The surface of GemA protein covered by this nanobody is mostly helical, with a short loop running beside a patch of aromatic and aliphatic side chains. Arginine and lysine residues add positive charge to the site.

Target sequence: MRYTKPKLIQLIHIAKSQFSMDEVSYRAMLERLTGKTSTKQMTITELMKVQTEMENKGFKNTAKGRHSPATAKAKVKSNIAHKIRATWINMAKQGLVRDSSETALNAWVRGIANPILARQNKPLALNVAALDDKMASLVLERLKKWQARGEK

Starting nanobody: QGQLVESGGGLVQPGGSLRLSCADAGDTSGLNAMAWYRQAPGKERELVARIPRFFRDYYADFVKGRFTISRDNAKSTLYLQMNSLKPEDTAMYYCARARYADDDDDDYAYWGQGTRVTVSA

Computed backbone of the complex, before any changes:
């Protein structure tokens, strides 16, 4: 199955977003895999190496058989996910969060959860509703830490 | 690995202003928390301000609205606008970048060499 160079670059950037990878870690991964720090300078073969590594880390597109567990009608997996959302909304009302949107919450959640899930060879979470109880508890604890810093 | 280079320090009279810059060479991301710290002679390094990715900027109590932290991701540059400067603001000013996005932004792994600010009559 063939991707163009621009499409491969796009997929790599989507995966970077899914992991909420910091730039240092992302550039280190690129350099380790290809000897280069910019996807613009890579051949298709090098881009395929990066894409394969990101798939091995759990960036998997299961779109054909995948249904979002966070649809409006989907059952939330844990009460803790509801607490995370409520806390985020309360922090936004307090001015402690830059962007109150669900999109921003899910980006932050992915940055906390997905590096851990990838190391455990588990599927990545797309959103807060996809977290199991253990991961949701960790995420909630981190959010409350930020809330406490901001109330000082 | 992301060399941080501060500039913009200098000698200024009380009540004056300076704008510090921190070039984050080799990096183009706004993903990691960044901060300004300062250290006066004989004192411990102290946090001045931080700018996390997802959460509100933080300013130390002594700033009292006089300083503003900002970043320009297109230029990979962190700024500290310092107004109403006082003699007690005299210090070496350092920029710092966290190793990870928001896991623990008080764990700064990367530091510049500093730029000197002197506030005297």
């Amino acid at each position: 199955m063939r991707y163009t160079k621009p499409k491969l670059i796009q997929l790599i950037h989507i995966a970077k977003s899914q992991f909420s990878m910091d730039e240092v870690s992302y550039r280190a991964m690129l350099e380790r895999l290809t000897g280069k720090t910019s996807t613009k300078q890579m051949t298709i073969t090098e881009l395929m190496k990066v894409q394969t590594e990101m798939e091995n880390k759990g960036f998997k597109n299961t779109a054909k058989g995948r249904h979002s567990p966070a649809t409006a009608k989907a059952k939330v997996k844990s009460n803790i996910a509801h607490k995370i959302r409520a806390t985020w909304i309360n922090m936004a009302k307090q001015g402690l969060v830059r962007d109150s949107s669900e999109t921003a919450l899910n980006a932050w959640v992915r940055g906390i959860a997905n590096p851990i899930l990838a190391r455990q060879n588990k599927p990545l979470a797309l959103n807060v509703a996809a977290l199991d109880d253990k991961m949701a508890s960790l995420v909630l604890e981190r959010l409350k830490k930020w809330q406490a810093r901001g109330e000082k | 690995q992301g060399q941080l280079v501060e500039s913009g320090g200098g000698l200024v009279q009380p009540g004056g202003s300076l704008r510090l810059s921190c070039a984050d060479a080799g990096d183009t991301s706004g993903l990691n928390a960044m901060a300004w710290y300062r250290q006066a002679p004989g004192k411990e390094r102290e946090l001045v301000a931080r700018i996390p990715r997802f959460f509100r900027d933080y300013y130390a109590d002594f700033v009292k609205g006089r300083f503003t932290i900002s970043r320009d991701n297109a230029k990979s540059t962190l700024y500290l606008q310092m107004n109403s400067l006082k003699p007690e603001d005299t210090a070496m000013y350092y920029c710092a970048r966290a190793r990870y996005a928001d896991d623990d932004d008080d764990d700064y792994a990367y530091w510049g060499q500093g730029t000197r600010v002197t506030v005297s009559a």

Residues are numbered sequentially along each chain, not by an antibody scheme. All structures and outcomes here are computed, and none is measured. In the starting model, the binder's CDR2 lies along the target loop and the nonpolar patch, while a run of aspartates in CDR3 faces the basic residues. Each round edits the template, meaning the best design so far.

## Round 1: Phe55Leu/Asp102Ser

After Phe55Leu/Asp102Ser, the interface is predicted to be far less stable, and the starting design remains the template. Its Phe55, in CDR2, nestles among target Trp88, Met91, Val97, Trp108, Leu143 and Trp146, while Asp102, in CDR3, rests against the same Trp146. The variant cannot be placed reliably on the target. Losing the ring is a likely cause, but this round cannot separate the edits.

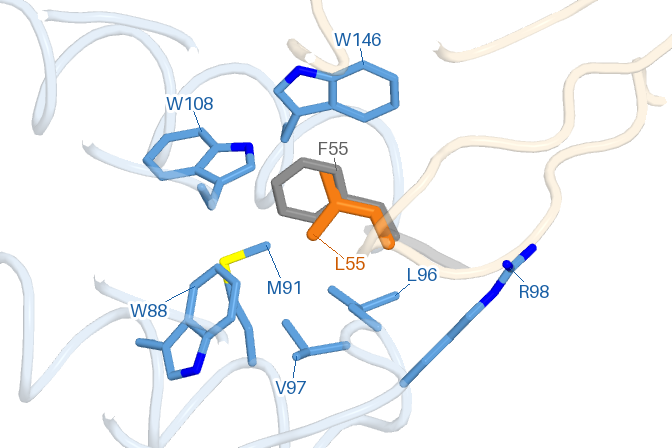
Phe55Leu, with the old side chain in gray and the new in orange, among blue target residues including Trp88, Trp108 and Trp146. Throughout, dashed lines are the polar contacts of just the one model drawn; only those that persist from model to model count as bonds in the text.

## Round 2: Phe55Ile/Arg56Thr

Phe55Ile/Arg56Thr yields a much looser predicted binder and is dropped. In the template, Arg56 lies against target Gly95 and Leu96, pairs its backbone with that of Leu96 and hydrogen-bonds to the backbone of target Gly150. No dependable binding geometry emerges for the variant. Two shorter, branched side chains may fit this stretch of CDR2 poorly, though either edit could be responsible.

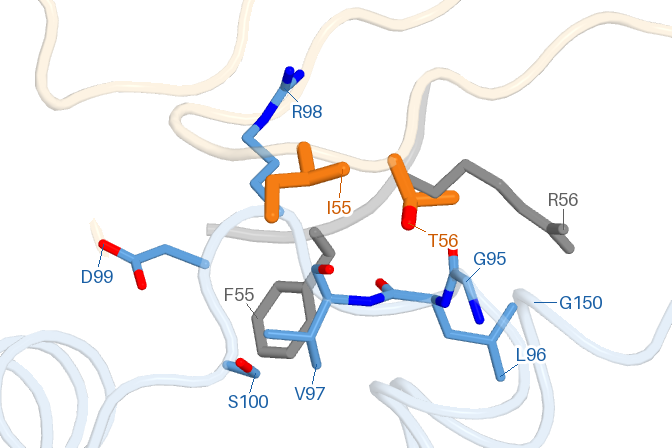
Phe55Ile/Arg56Thr laid onto the template's pose, beside target Gly95, Leu96, Arg98 and Gly150.

## Round 3: Asp105Leu

Next is Asp105Leu, with a predicted call of little change in binding. This CDR3 position gives up a salt bridge to target Arg149, and the leucine instead leans on target Trp146 and Arg149. Binder Asp104 also loses its salt bridge to target Lys145. New nonpolar contact may roughly offset the lost charge pairing. The template stays.

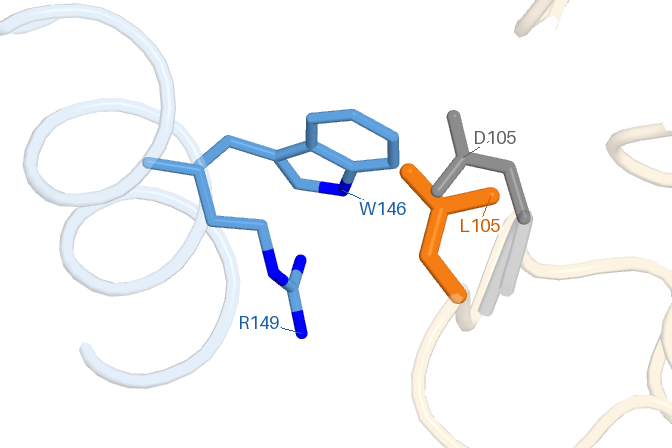
Asp105Leu with target Trp146 and Arg149.

## Round 4: Asn32Pro/Pro52Arg

The computed effect of Asn32Pro/Pro52Arg on binding is about neutral, and neither edit is kept. Position 32, in CDR1, makes no lasting contact before or after. In CDR2, Arg52 preserves what proline provides: a backbone hydrogen bond to target Arg98 and contact with target Trp146. The proline ring itself therefore seems dispensable.

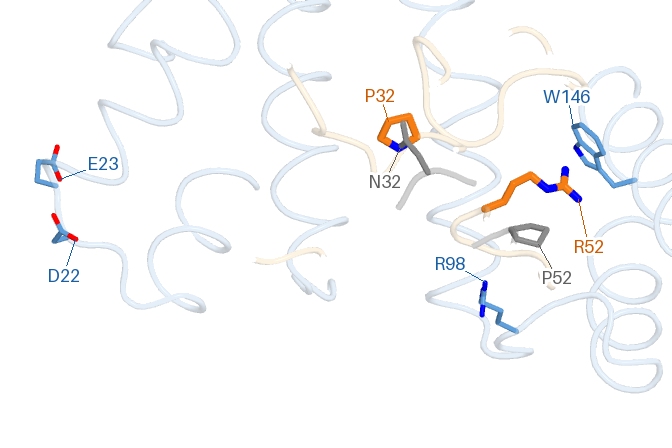
Pro52Arg and Asn32Pro with target Asp22, Glu23, Arg98 and Trp146.

## Round 5: Phe55Ile

Against the target, the Phe55Ile variant is predicted to perform far worse than the template and is discarded. The model finds no trustworthy placement, so this edit can disrupt the complex without Arg56Thr. Isoleucine is hydrophobic, but it probably lacks the reach and flat face that let phenylalanine fill the space between the target's tryptophans.

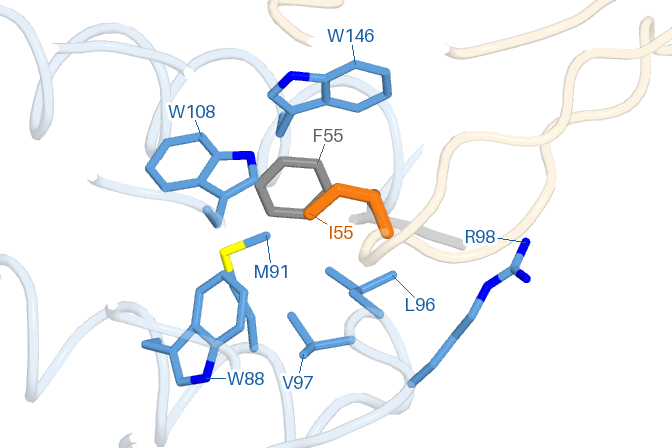
Phe55Ile amid target Trp88, Met91, Val97, Trp108 and Trp146.

## Round 6: Asp103Thr

With Asp103Thr, the modelled interface is about as stable as before, so the template is unchanged. The salt bridge from this CDR3 aspartate to target Arg142 disappears, and threonine only grazes target Ile112 and Trp146. Binder Arg50 picks up contact with that tryptophan. In this pose, the salt bridge appears to contribute little.

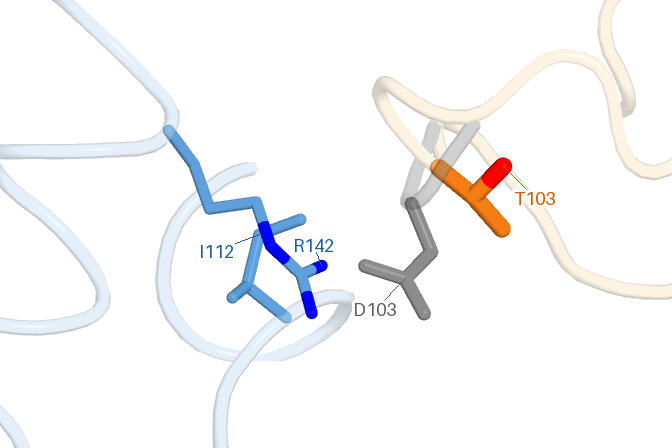
Asp103Thr near target Ile112 and Arg142.

## Round 7: Pro52Trp/Arg99Met

Applied to the template, Pro52Trp/Arg99Met gives a binder expected to be much looser, and it is set aside. The variant has no well-defined position on the target. A rigid indole at binder position 52 might crowd target Arg98 and Trp146 where a flexible arginine fits. Binder Arg99 has no persistent target contact, but it could support the shape of CDR3, so the cause remains open.

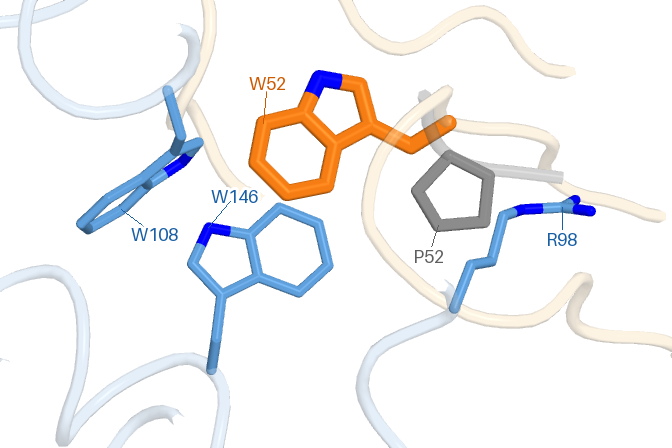
Pro52Trp with target Arg98, Trp108 and Trp146.

## Round 8: Asn32Ser/Asp102Tyr

This round looks at Asn32Ser/Asp102Tyr, and the prediction is essentially unchanged binding. Binder position 32 again forms no stable contact. Tyr102 lies against target Gly111 and Ile112, whereas the aspartate meets target Trp146. Target Lys145 switches its salt bridge from binder Asp104 to Asp105. These look like even trades, and neither edit carries forward.

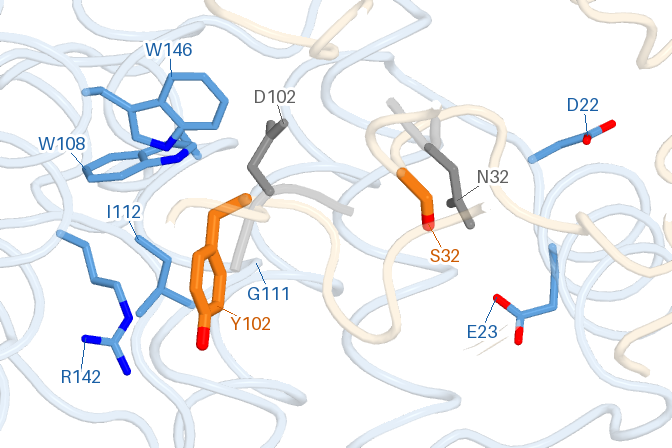
Asp102Tyr and Asn32Ser with target residues including Asp22, Gly111, Ile112 and Trp146.

## Round 9: Phe55Val/Asp104Glu

The predicted effect of Phe55Val/Asp104Glu is strongly detrimental, and the template stands. There is no reliable complex from which to read new contacts. Glutamate retains the charge that binder Asp104 presents to target Lys145 and Arg149, whereas valine removes much of the bulk at position 55. Valine is the likelier cause, though it is not tested alone.

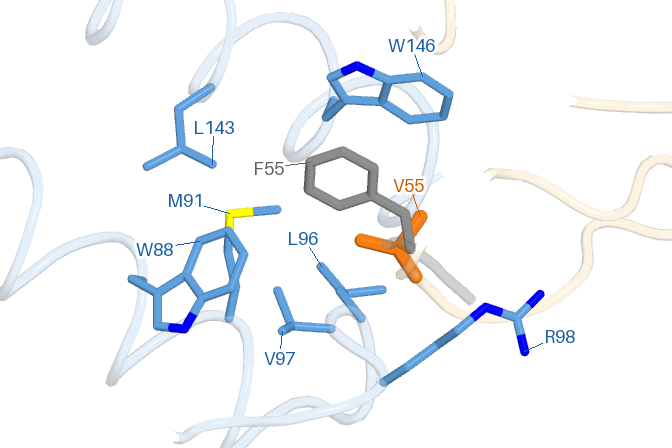
Phe55Val laid onto the template's pose, among target Trp88, Met91, Leu143 and Trp146.

## Round 10: Phe55Leu

The Phe55Leu variant performs far worse than the template in the prediction and is not kept. It fails to settle convincingly on the target even with binder Asp102 intact, so this edit is enough to account for round 1. Leucine branches differently from isoleucine yet also falls well short, suggesting that the target's nonpolar patch needs the size or aromatic shape of phenylalanine.

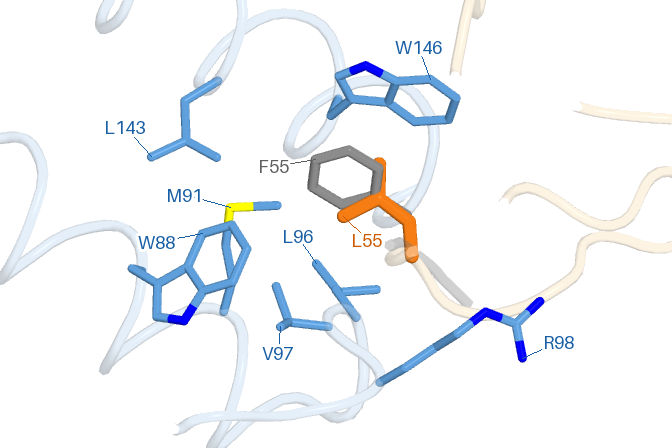
Phe55Leu laid onto the template's pose, with target Trp88, Met91, Val97, Leu143 and Trp146.

## Round 11: Phe54Ile/Asp102Gln

The interface after Phe54Ile/Asp102Gln is computed to be far less stable, and both edits are dropped. In the template, Phe54 of CDR2 covers target Ala107 and Trp108, and its backbone pairs with that of target Arg98. The variant's placement is uncertain. Since binder position 102 accepts tyrosine in round 8, suspicion falls on the lost ring, although glutamine is not ruled out.

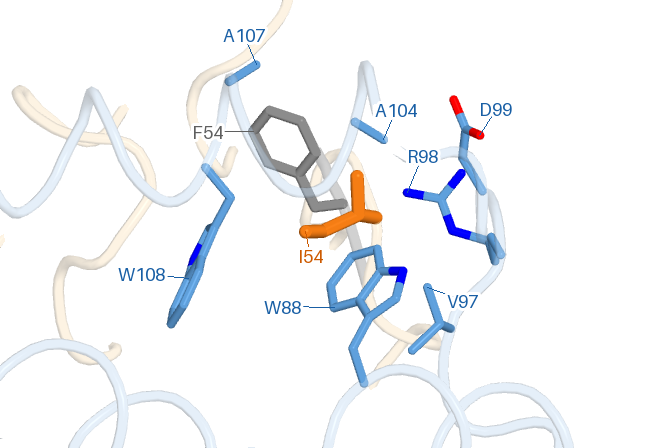
Phe54Ile beside target Trp88, Arg98, Ala107 and Trp108.

## Round 12: Asp102Gly/Asp104Val

Asp102Gly/Asp104Val yields a tighter predicted binder and becomes the template. The pose shifts, and binder position 102 trades contact with target Trp146 for a backbone hydrogen bond to target Trp108. Position 104 exchanges its salt bridges to target Lys145 and Arg149 for nonpolar contact with target Ile112. Binder Asp103 now rests on target Trp146, while binder Asp106 loses its salt bridge to Arg149.

Glycine's flexibility and valine's hydrophobicity may together let CDR3 fit the nonpolar surface more closely. Neither edit can be credited separately.

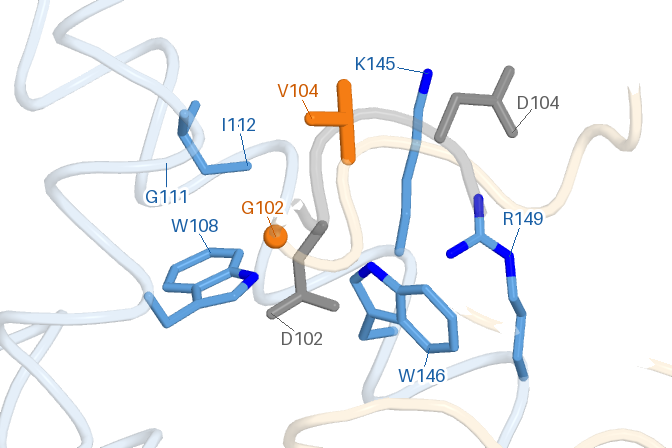
Asp102Gly/Asp104Val with target Trp108, Ile112, Lys145, Trp146 and Arg149.

## Round 13: Asp103Leu

For Asp103Leu, the predicted call is sharply reduced binding, so the round 12 template stays. There, binder Asp103 lies against target Trp146 and makes backbone hydrogen bonds to target Trp108 and Trp146. With leucine the pose moves, leaving this position only brushing target Arg142. Binder Tyr100 reaches target Pro115, but binder Val104 leaves target Ile112.

Threonine is tolerated here in round 6. Either the aspartate matters more in the rearranged loop, or the bulkier leucine is particularly disruptive.

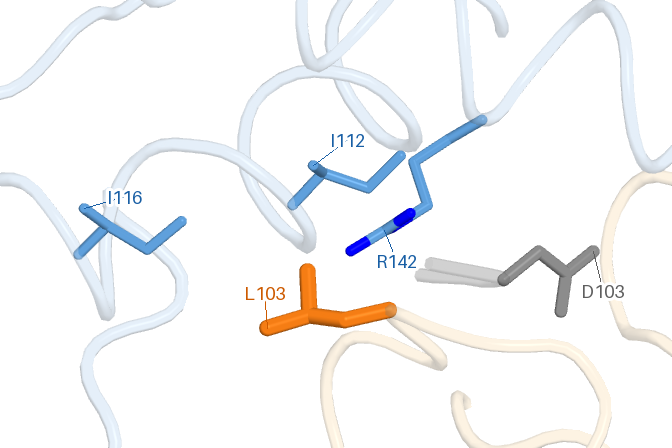
Asp103Leu, with the template laid onto the new pose, near target Ile112, Ile116 and Arg142.

## Round 14: Asp105Leu

On the current template, the modelled effect of Asp105Leu on binding is favorable, and the edit is kept. The aspartate only skims target Arg142 and Trp146, whereas leucine settles against target Lys145, Trp146 and Arg149. As the pose adjusts, binder Tyr100 meets target Pro115 and hydrogen-bonds to target Arg119, and binder Val104 moves from target Ile112 to Arg142.

The same edit is neutral in round 3, where it costs this position a salt bridge. Here there is none to lose, which may explain the net gain.

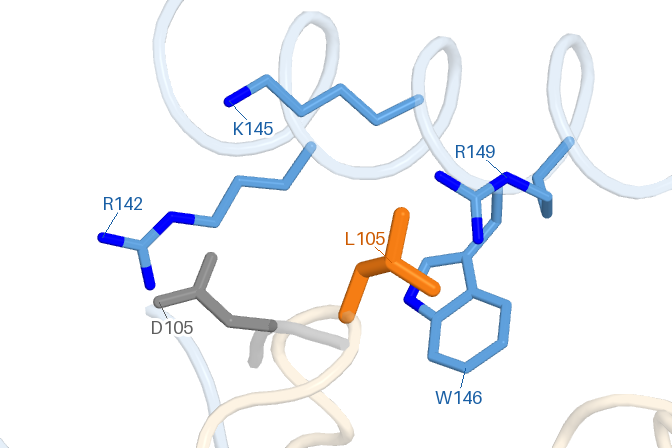
Asp105Leu with target Arg142, Lys145, Trp146 and Arg149.

## Round 15: Ala33Met/Arg50Gln

Against the target, the Ala33Met/Arg50Gln variant is predicted to outperform the template and replaces it. In CDR1, Met33 reaches target Trp146, where alanine makes no consistent contact. In CDR2, Arg50 holds a positive charge close to target Arg149. Glutamine instead hydrogen-bonds to that arginine while staying against Trp146. Added packing and relief of repulsion are both plausible contributors, and their shares are unknown.

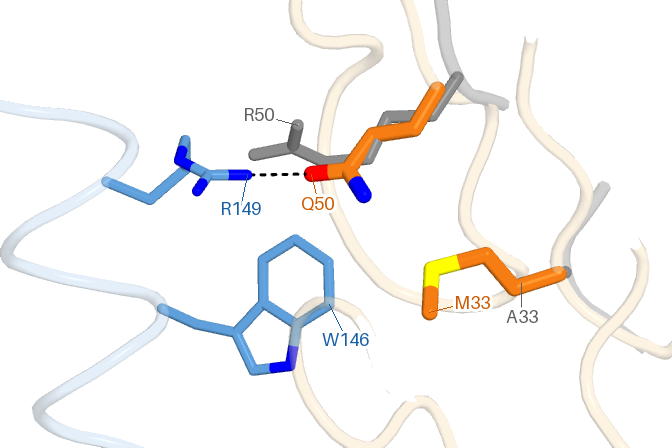
Ala33Met/Arg50Gln with target Trp146 and Arg149.

## The resulting design

The best design overall carries Ala33Met/Arg50Gln/Asp102Gly/Asp104Val/Asp105Leu. It is predicted to bind far better than the starting nanobody, and its interface is modelled with confidence.

Final sequence: QGQLVESGGGLVQPGGSLRLSCADAGDTSGLNMMAWYRQAPGKERELVAQIPRFFRDYYADFVKGRFTISRDNAKSTLYLQMNSLKPEDTAMYYCARARYAGDVLDDYAYWGQGTRVTVSA

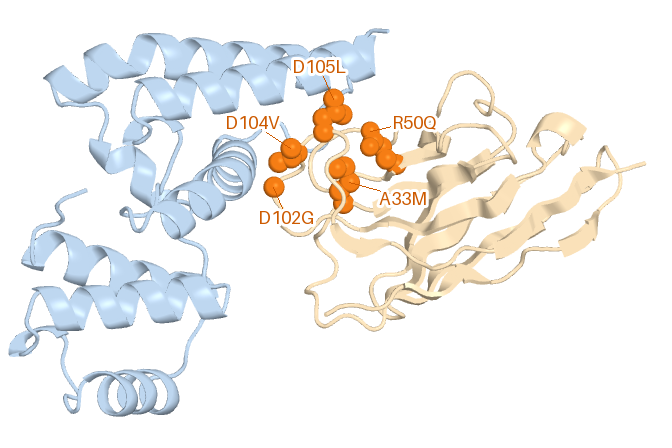
The whole final complex, with the target in pale blue, the binder in pale orange and the side chains that differ from the start as orange spheres.

## What GemA wants from a binder

The predictions favor an aromatic anchor in CDR2. Binder Phe55 fills the patch lined by target Trp88, Trp108 and Trp146, and neither leucine nor isoleucine can replace it. Binder Phe54 is probably worth keeping too, though that evidence comes from a paired edit. Around them, the CDR2 backbone hydrogen-bonds to target Leu96 and Arg98.

In CDR3, the predictions favor less negative charge than the basic surface might suggest. Glycine at 102 goes with valine at 104, and in that setting leucine at 105 helps, probably by covering target Trp146 and the hydrocarbon stems of Lys145 and Arg149. Aspartate is best retained at binder position 103, and binder Asp106 pairs with target Arg149 again in the final model. Outside CDR3, the favored combination is a long nonpolar side chain at 33 with a neutral hydrogen-bonding one at 50.

The changes to avoid, by these predictions, are aliphatic replacements of binder Phe55 and leucine at 103 in the rearranged loop. With less certainty, they also argue against tryptophan at binder position 52 and a positive charge facing target Arg149.